Scientist: The target is an HNH nuclease domain-containing protein from Microvirga, with this sequence: MKAAQRIKLFETIFARDGGRCVYCGVEAHRLGKGLGRSPALATLDHVVPRSQGGPLNPANLVLACQACNNQRGIMDAEEFRALKQRMPLP

The starting minibinder is: MKKYEEAVDYLIEIQMGKASPKSKYPLTPEWVEDVIKAVKKDYKKEKDPEEREDLIEIMDFLKDTKKALQ

The predicted pose of the binder on its target:
């Protein structure tokens, strides 16, 4: 997928998911000063992992903060979402 | 020009949660501006309307990134 298409895809998912991590609900932020390492950095997470053939399209993508994206790893997305929802609000 | 393609891919991979920011390129407005200039050079040469629109999208992304780093 070309760079321009990946940029458009990110903006589409960011808007669709309201700029919040779908797993923990934290307000996620775009790339900026210091945010490249931020746990709240907005990233795209594959519902079916890329290593398992998950496609790069809106149906297989959710907005996730970098912390949740890293924490989930290759765990099943619905299982991880349920785990985070059982936890108290931050 | 492959130089700017790698730089753009790096910034996108950070947004995709795939790249470490401690890493290959300085995240400074000056560096981003250098990348913008390289993309603009290719834009001036590109004649395919679809490729021209893609290059505009990339330049807009870089301009937003530069602004956010300031």
């Amino acid at each position: 997928m070309k760079a321009a298409q990946r940029i458009k895809l990110f903006e589409t998912i960011f808007a669709r998911d309201g700029g919040r991590c779908v797993y923990c609900g934290v307000e996620a932020h775009r790339l900026g000063k210091g945010l490249g390492r931020s746990p709240a950095l907005a990233t795209l997470d594959h519902v079916v992992p890329r290593s398992q053939g998950g496609p790069l399209n809106p149906a297989n993508l959710v907005l996730a903060c970098q912390a949740c994206n890293n924490q989930r790893g290759i765990m099943d997305a619905e299982e991880f979402r349920a785990l985070k929802q059982r936890m108290p609000l931050p | 020009m492959k130089k700017y393609e790698e730089a753009v891919d790096y910034l996108i991979e950070i947004q995709m949660g795939k790249a470490s920011p401690k890493s290959k390129y300085p995240l400074t407005p000056e560096w981003v501006e250098d990348v913008i200039k390289a993309v603009k050079k290719d834009y001036k040469k590109e004649k395919d309307p679809e490729e021209r629109e893609d290059l505009i999208e990339i330049m807009d992304f870089l301009k937003d990134t530069k602004k956010a780093l300031q």

Colleague: All the structures and binding effects here are computed, not measured.

Scientist: Take the starting design as the reference. If it acquires E51->I/D54->W/T65->I, which direction would binding move?

Colleague: Sharply downward, most likely. Binder E51 and D54 both form salt bridges with target K2, and D54 rests against target A4, while binder T65 only grazes target L31. The variant cannot be placed reliably on the target. Losing both acids is a plausible cause, but the swaps aren't separated.

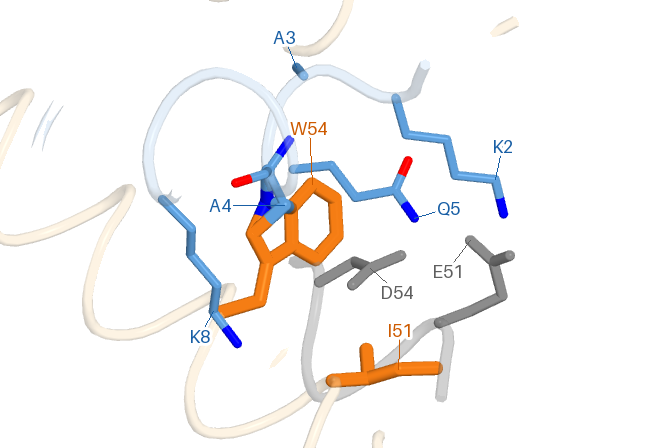
D54->W and E51->I near target K2, A4 and K8, with old side chains gray, new ones orange and target residues blue. Here and below, any dashes link polar atoms that lie close in one sampled model; the description keeps to bonds found in a majority of the models.

Scientist: With G17->H, is binding tightened or loosened?

Colleague: Neither, by the prediction. Glycine or histidine, this binder loop position only brushes target T43 and N69. Binder Q15 picks up contact with target L31, to no evident benefit.

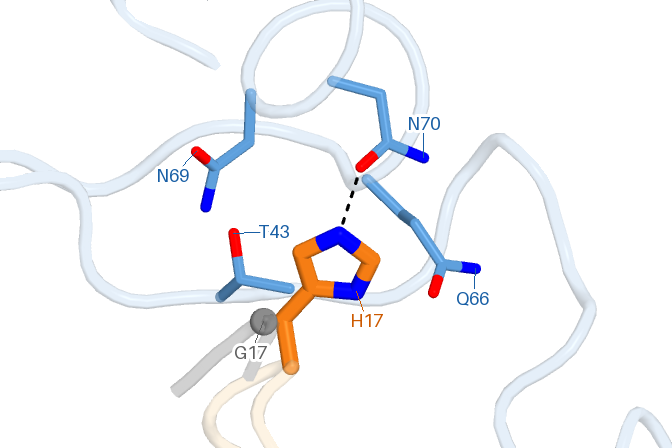
G17->H beside target T43 and N69.

Scientist: True or false: M16->V/E51->I/Q70->K would boost affinity.

Colleague: False; predicted affinity goes down. In the reference, binder M16 lies against target L44, binder E51 pairs with target K2, and binder Q70 makes a backbone hydrogen bond to target K33. No dependable arrangement emerges for the variant, so I can't say which change matters.

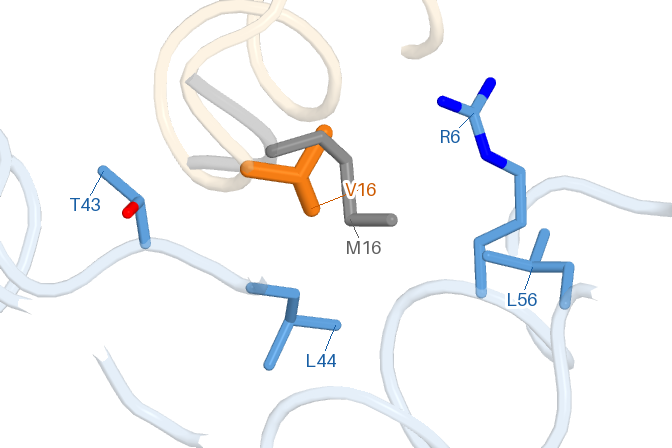
M16->V among target R6, T43, L44 and L56.

Scientist: What's the effect of Q15->E on binding?

Colleague: Neutral, as modelled. Binder Q15, in helix 1, touches target F10 and shares a backbone hydrogen bond with target L44. Glutamate keeps the F10 contact but trades that bond for a salt bridge to target R30, plus packing and a hydrogen bond with target L31. Binder D64 also pairs with R30 but approaches the like-charged target E11. Gains and losses may cancel, and the reference stays.

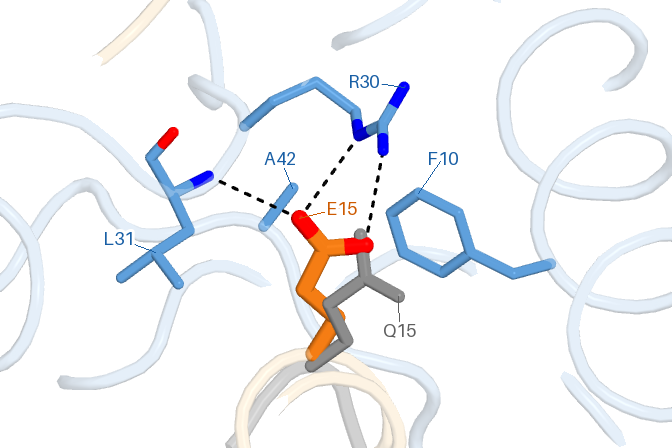
Q15->E with target F10, R30 and L31.

Scientist: What happens to binding when the binder carries V8->H?

Colleague: It is predicted to deteriorate badly. Binder V8, in helix 1, makes only glancing contact with target A3, and the variant has no trustworthy placement. A larger, more polar ring may fit poorly there, though the contacts don't explain so large a drop.

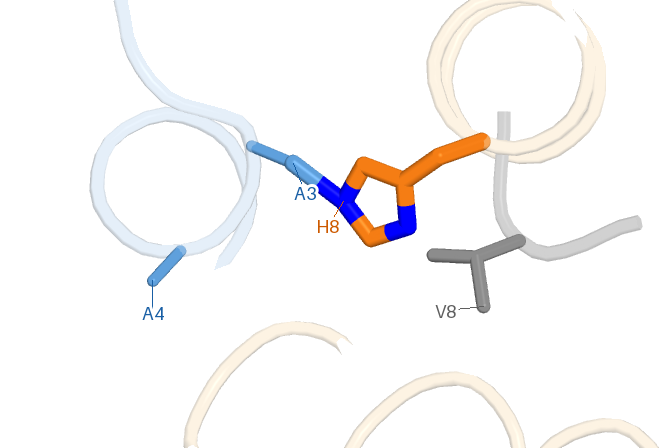
V8->H near target A3 and A4.

Scientist: Compare the M16->E variant with the reference: which binds more tightly?

Colleague: The variant is predicted to, and it becomes the reference. Binder position 16, in helix 1, gives up hydrophobic contact with target L44 for a salt bridge to target R6, which binder E13 releases. Binder I14 also settles against target L31. Position 16 may be a better place from which to answer the arginine's charge, even though binder K18 now lies near it too.

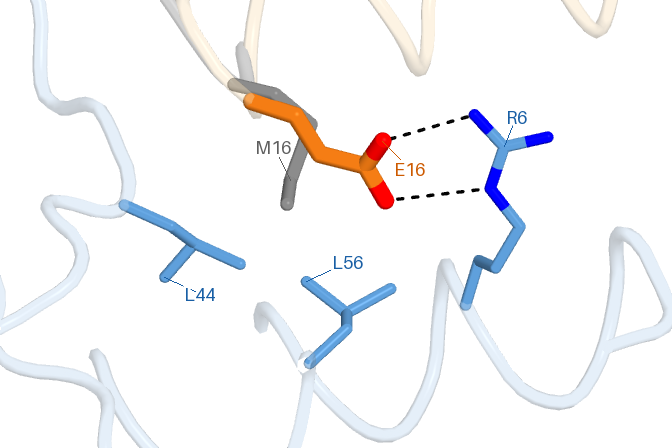
M16->E with target R6, L44 and L56.

Scientist: Suppose the reference acquires I12->H/K22->W/D54->G. Which way would binding move?

Colleague: Far downward, in the prediction. Binder I12, in helix 1, nestles against target A3, R6 and I7, and histidine loses A3. Binder W22 abandons the lysine's contact with target R37, and binder G54 cannot form the salt bridge to target K2. The backbone bond to target L44 also goes. Any of these losses could contribute.

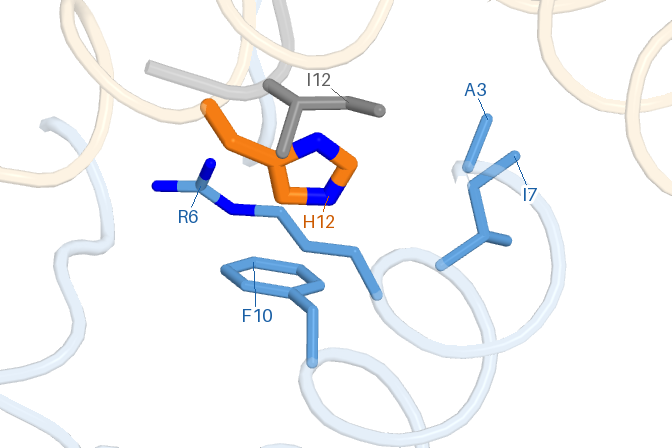
I12->H among target A3, R6, I7 and F10.

Scientist: Does K18->V/E57->N tighten or loosen binding?

Colleague: It is expected to loosen it. Valine removes binder K18's positive charge from beside target R6 and R50, but also its packing against R50. In helix 3, binder E57 lies along target A4 and K8, which the shorter asparagine hardly reaches. Lost packing may outweigh any relief from repulsion.

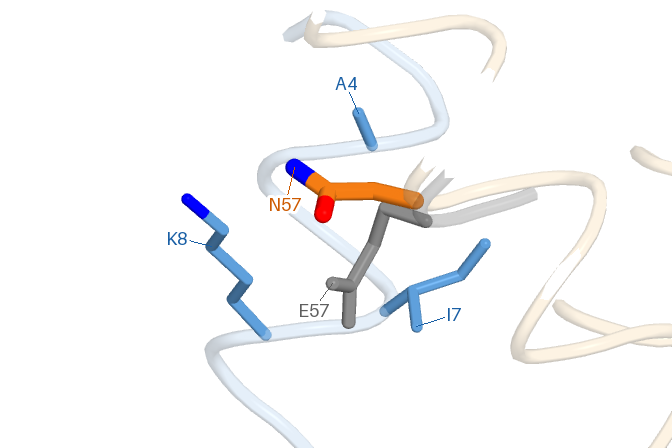
E57->N beside target A4, I7 and K8.

Scientist: True or false: S23->G/I36->L would raise affinity.

Colleague: True, computed affinity goes up, and both swaps join the reference. Neither binder position, 23 in a loop or 36 in helix 2, holds a steady contact with the target before or after, so contacts don't explain it. Glycine might ease a turn, or leucine might suit the binder's own packing.

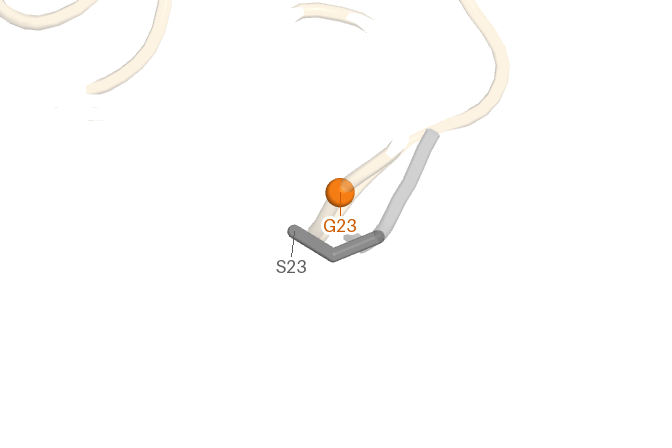
S23->G, with no target residue near enough to draw.

Scientist: How does K3->E/K40->E/K63->R affect binding?

Colleague: Neutral is the prediction, so none is kept. These binder positions, one in each helix, have no lasting contact with the target in either form, which may be why even two charge reversals are tolerated.

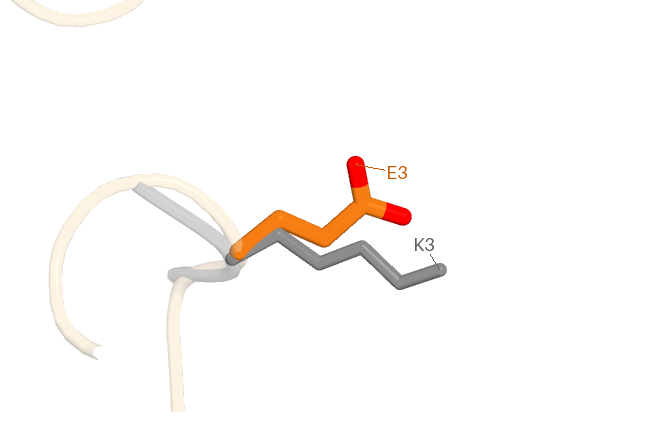
K3->E, with no target residue within drawing range.

Scientist: What becomes of binding when the binder carries K22->T?

Colleague: It is expected to stay level, and the reference is unchanged. The binder's loop lysine leans on target G36, while threonine leans on neighbouring R37, apparently an even exchange.

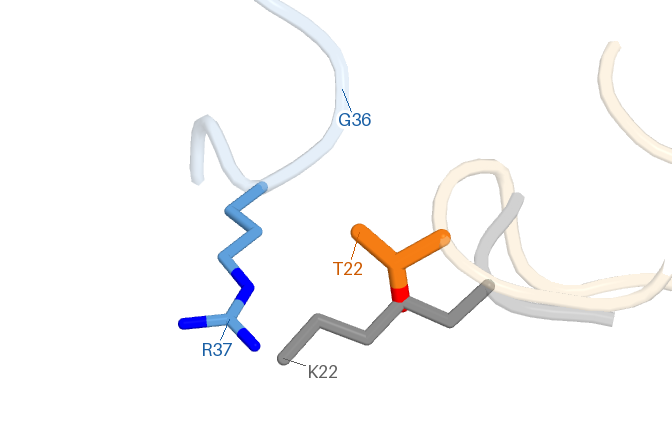
K22->T next to target G36 and R37.

Scientist: Which binds more tightly, the V8->A/I12->T variant or the reference?

Colleague: The reference, by a wide predicted margin. Binder position 8 only skims the target either way. At binder position 12, threonine keeps target R6 and I7 but loses A3. Both swaps remove hydrophobic bulk facing the target helix, which may leave a poorer fit. Position 8 has already proved sensitive alone, so I can't blame just position 12.

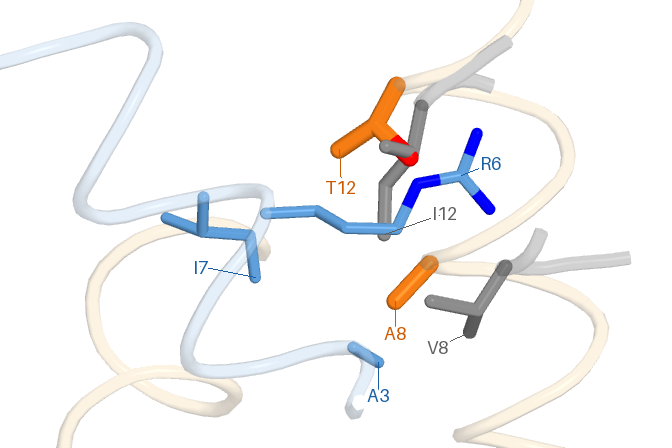
I12->T and V8->A with target A3, R6 and I7.

Scientist: If the reference takes on E16->Q/L69->D, where would binding go?

Colleague: Steeply downward, as computed. Glutamine at binder position 16 has about glutamate's size without its charge, and the salt bridge to target R6 disappears, although binder E13 pairs with R6 again. At the end of helix 3, aspartate largely loses the leucine's contact with target G32, and binder A68 loses its backbone bond to target K33. Either site could account for the fall.

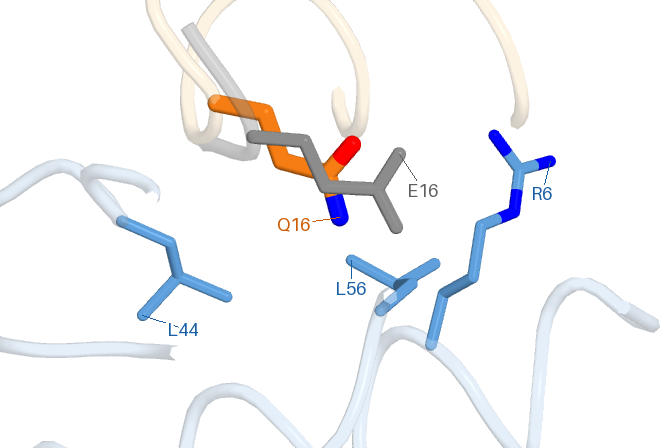
E16->Q with target R6, L44 and L56.

Scientist: With K18->P/K22->N, is binding tighter or looser?

Colleague: Looser, as modelled. Binder K18 lies against target R50 and near the like-charged R6. Proline instead meets target N69 and N70, with a backbone hydrogen bond to N70, while binder N22 loses the lysine's contact with target G36. The new contacts seem not to compensate, and proline may also constrain the loop.

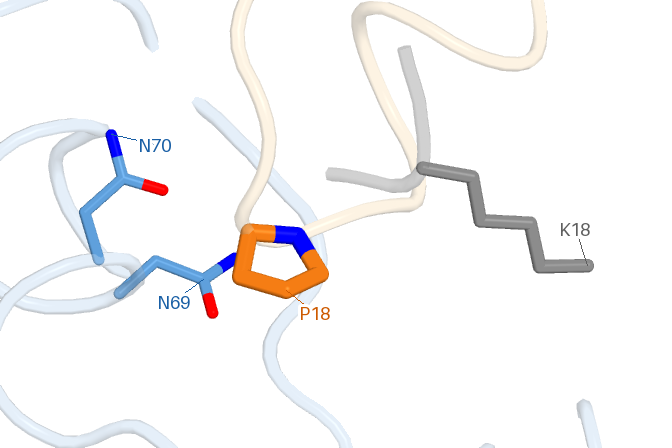
K18->P near target N69 and N70, with the old binder laid onto the new pose.

Scientist: True or false: M1->Q/D9->N/K63->R would increase affinity.

Colleague: True, predicted affinity rises, and this becomes the reference. Only binder position 9 engages the target, exchanging a salt bridge with target R6 for a hydrogen bond. With binder E16 already pairing with that arginine, a neutral partner may suffice and cost less to withdraw from water. The trial doesn't isolate that swap, however.

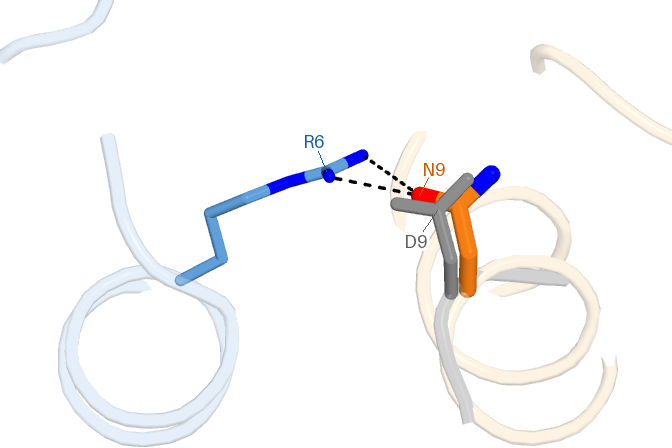
D9->N beside target R6.

Scientist: Give me a word for the effect of I12->W/E57->W/Q70->E on binding.

Colleague: Negative, and strongly so in the prediction. The binder shifts: its W12 reaches target R6, F10 and L44, its W57 lies on target I7, K8 and E11, and its E70 loses a faint contact with target K33. Binder E16 loses its salt bridge, and binder Q15 lets go of target F10 and L44. The large rings may be finding room at their neighbours' expense.

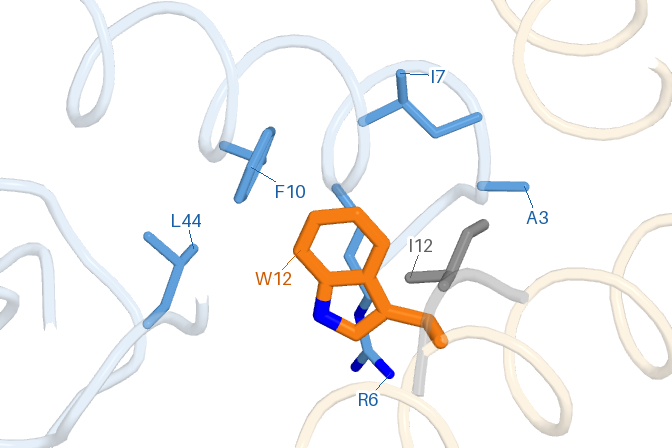
I12->W among target A3, R6, I7, F10 and L44.

Scientist: What happens to binding with I12->W/I14->H?

Colleague: It is expected to deteriorate greatly. Binder I12 normally fits against target A3, R6 and I7, and binder I14 against target L31. The variant's placement is too uncertain to describe. Crowding at 12 or added polarity at 14 could be responsible.

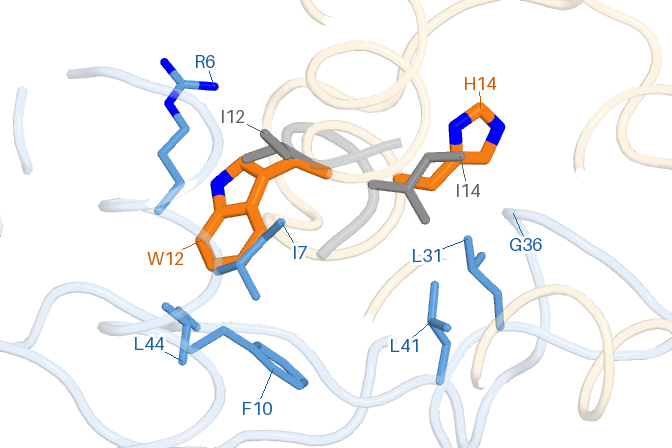
I12->W and I14->H near target R6, I7, F10 and L31.

Scientist: Set I12->Q/L69->W against the reference: which holds the target more tightly?

Colleague: The reference is predicted to, by far. Binder W69 keeps contact with target G32, hydrogen bonds to its backbone and reaches target L35. But binder Q12 loses target A3, and the hydrogen bonds from binder N9 to target R6 and from binder Q15 to target L44 vanish. A polar side chain may suit position 12 poorly, though the tryptophan could share the blame.

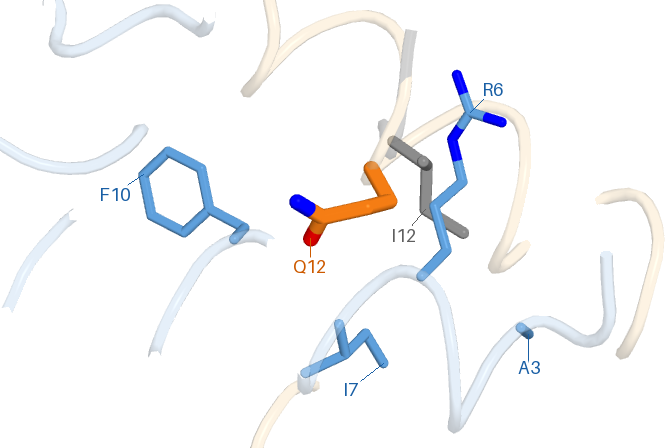
I12->Q among target A3, R6, I7 and F10.

Scientist: Imagine the reference acquires E16->M/R63->K. Which direction would binding take?

Colleague: A long way down, by the prediction. Binder M16 lies against target L44 and L56 but cannot pair with target R6. Binder N9 loses its hydrogen bond to that arginine as binder E13 resumes its salt bridge. Binder position 63 stays clear of the target, and the earlier single swap at 16 points to the lost glutamate as the likelier cause.

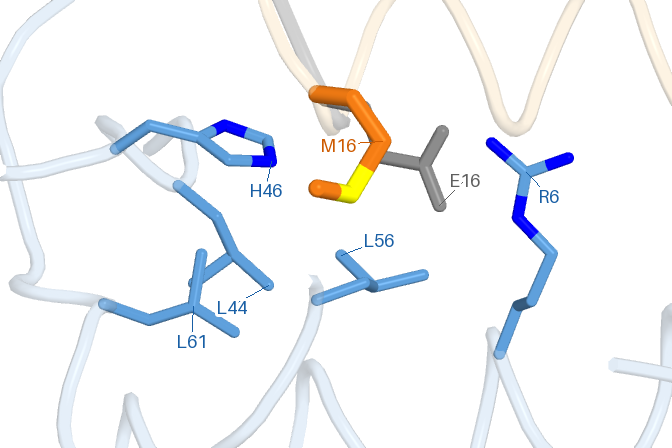
E16->M with target R6, L44 and L56.

Scientist: Which design comes out best overall?

Colleague: The one carrying M1->Q/D9->N/M16->E/S23->G/I36->L/K63->R, which is predicted to bind far better than the start and has a confidently modelled interface. Its sequence is: QKKYEEAVNYLIEIQEGKASPKGKYPLTPEWVEDVLKAVKKDYKKEKDPEEREDLIEIMDFLRDTKKALQ

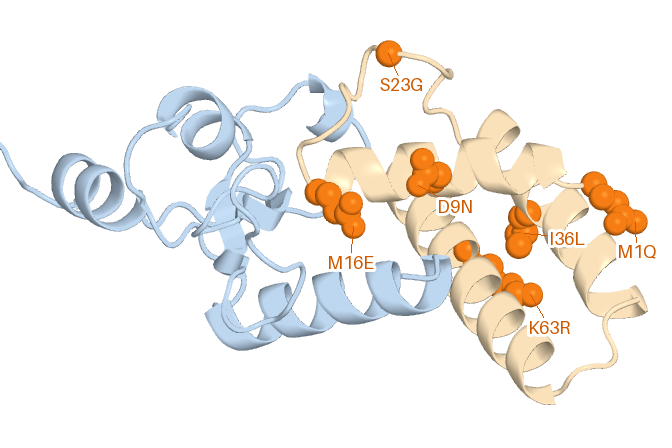
The whole final complex, with the target pale blue, the binder pale orange and side chains that differ from the start as orange spheres.

Scientist: So what does this target want from a binder?

Colleague: The predictions most clearly favor glutamate at binder position 16, paired with target R6, and the best design adds a hydrogen bond to that arginine from binder N9. They also favor keeping binder V8 and I12, branched hydrophobic residues facing target A3, with I12 reaching target R6 and I7. Every variant that replaces I12 fares far worse, though each carries other swaps. Further along, binder L11 and I14 cover target L31, and binder Q15 meets target F10 and L44.

In helix 3, the favored design keeps the acids E51 and D54 by target K2, the long E57 along target A4, I7 and K8, and F61 on target I7. Binder A68 and L69 hold the target loop at K33 and G32. Where these positions are tested, the evidence comes from combined swaps.

The predictions argue against histidine at binder position 8, polar or oversized residues at 12, losing the charge at 16, and stripping the acids from helix 3. They tolerate G17->H, K22->T, Q15->E and some charge changes away from the interface. New contacts alone don't assure better predicted binding, especially when they displace those around target R6.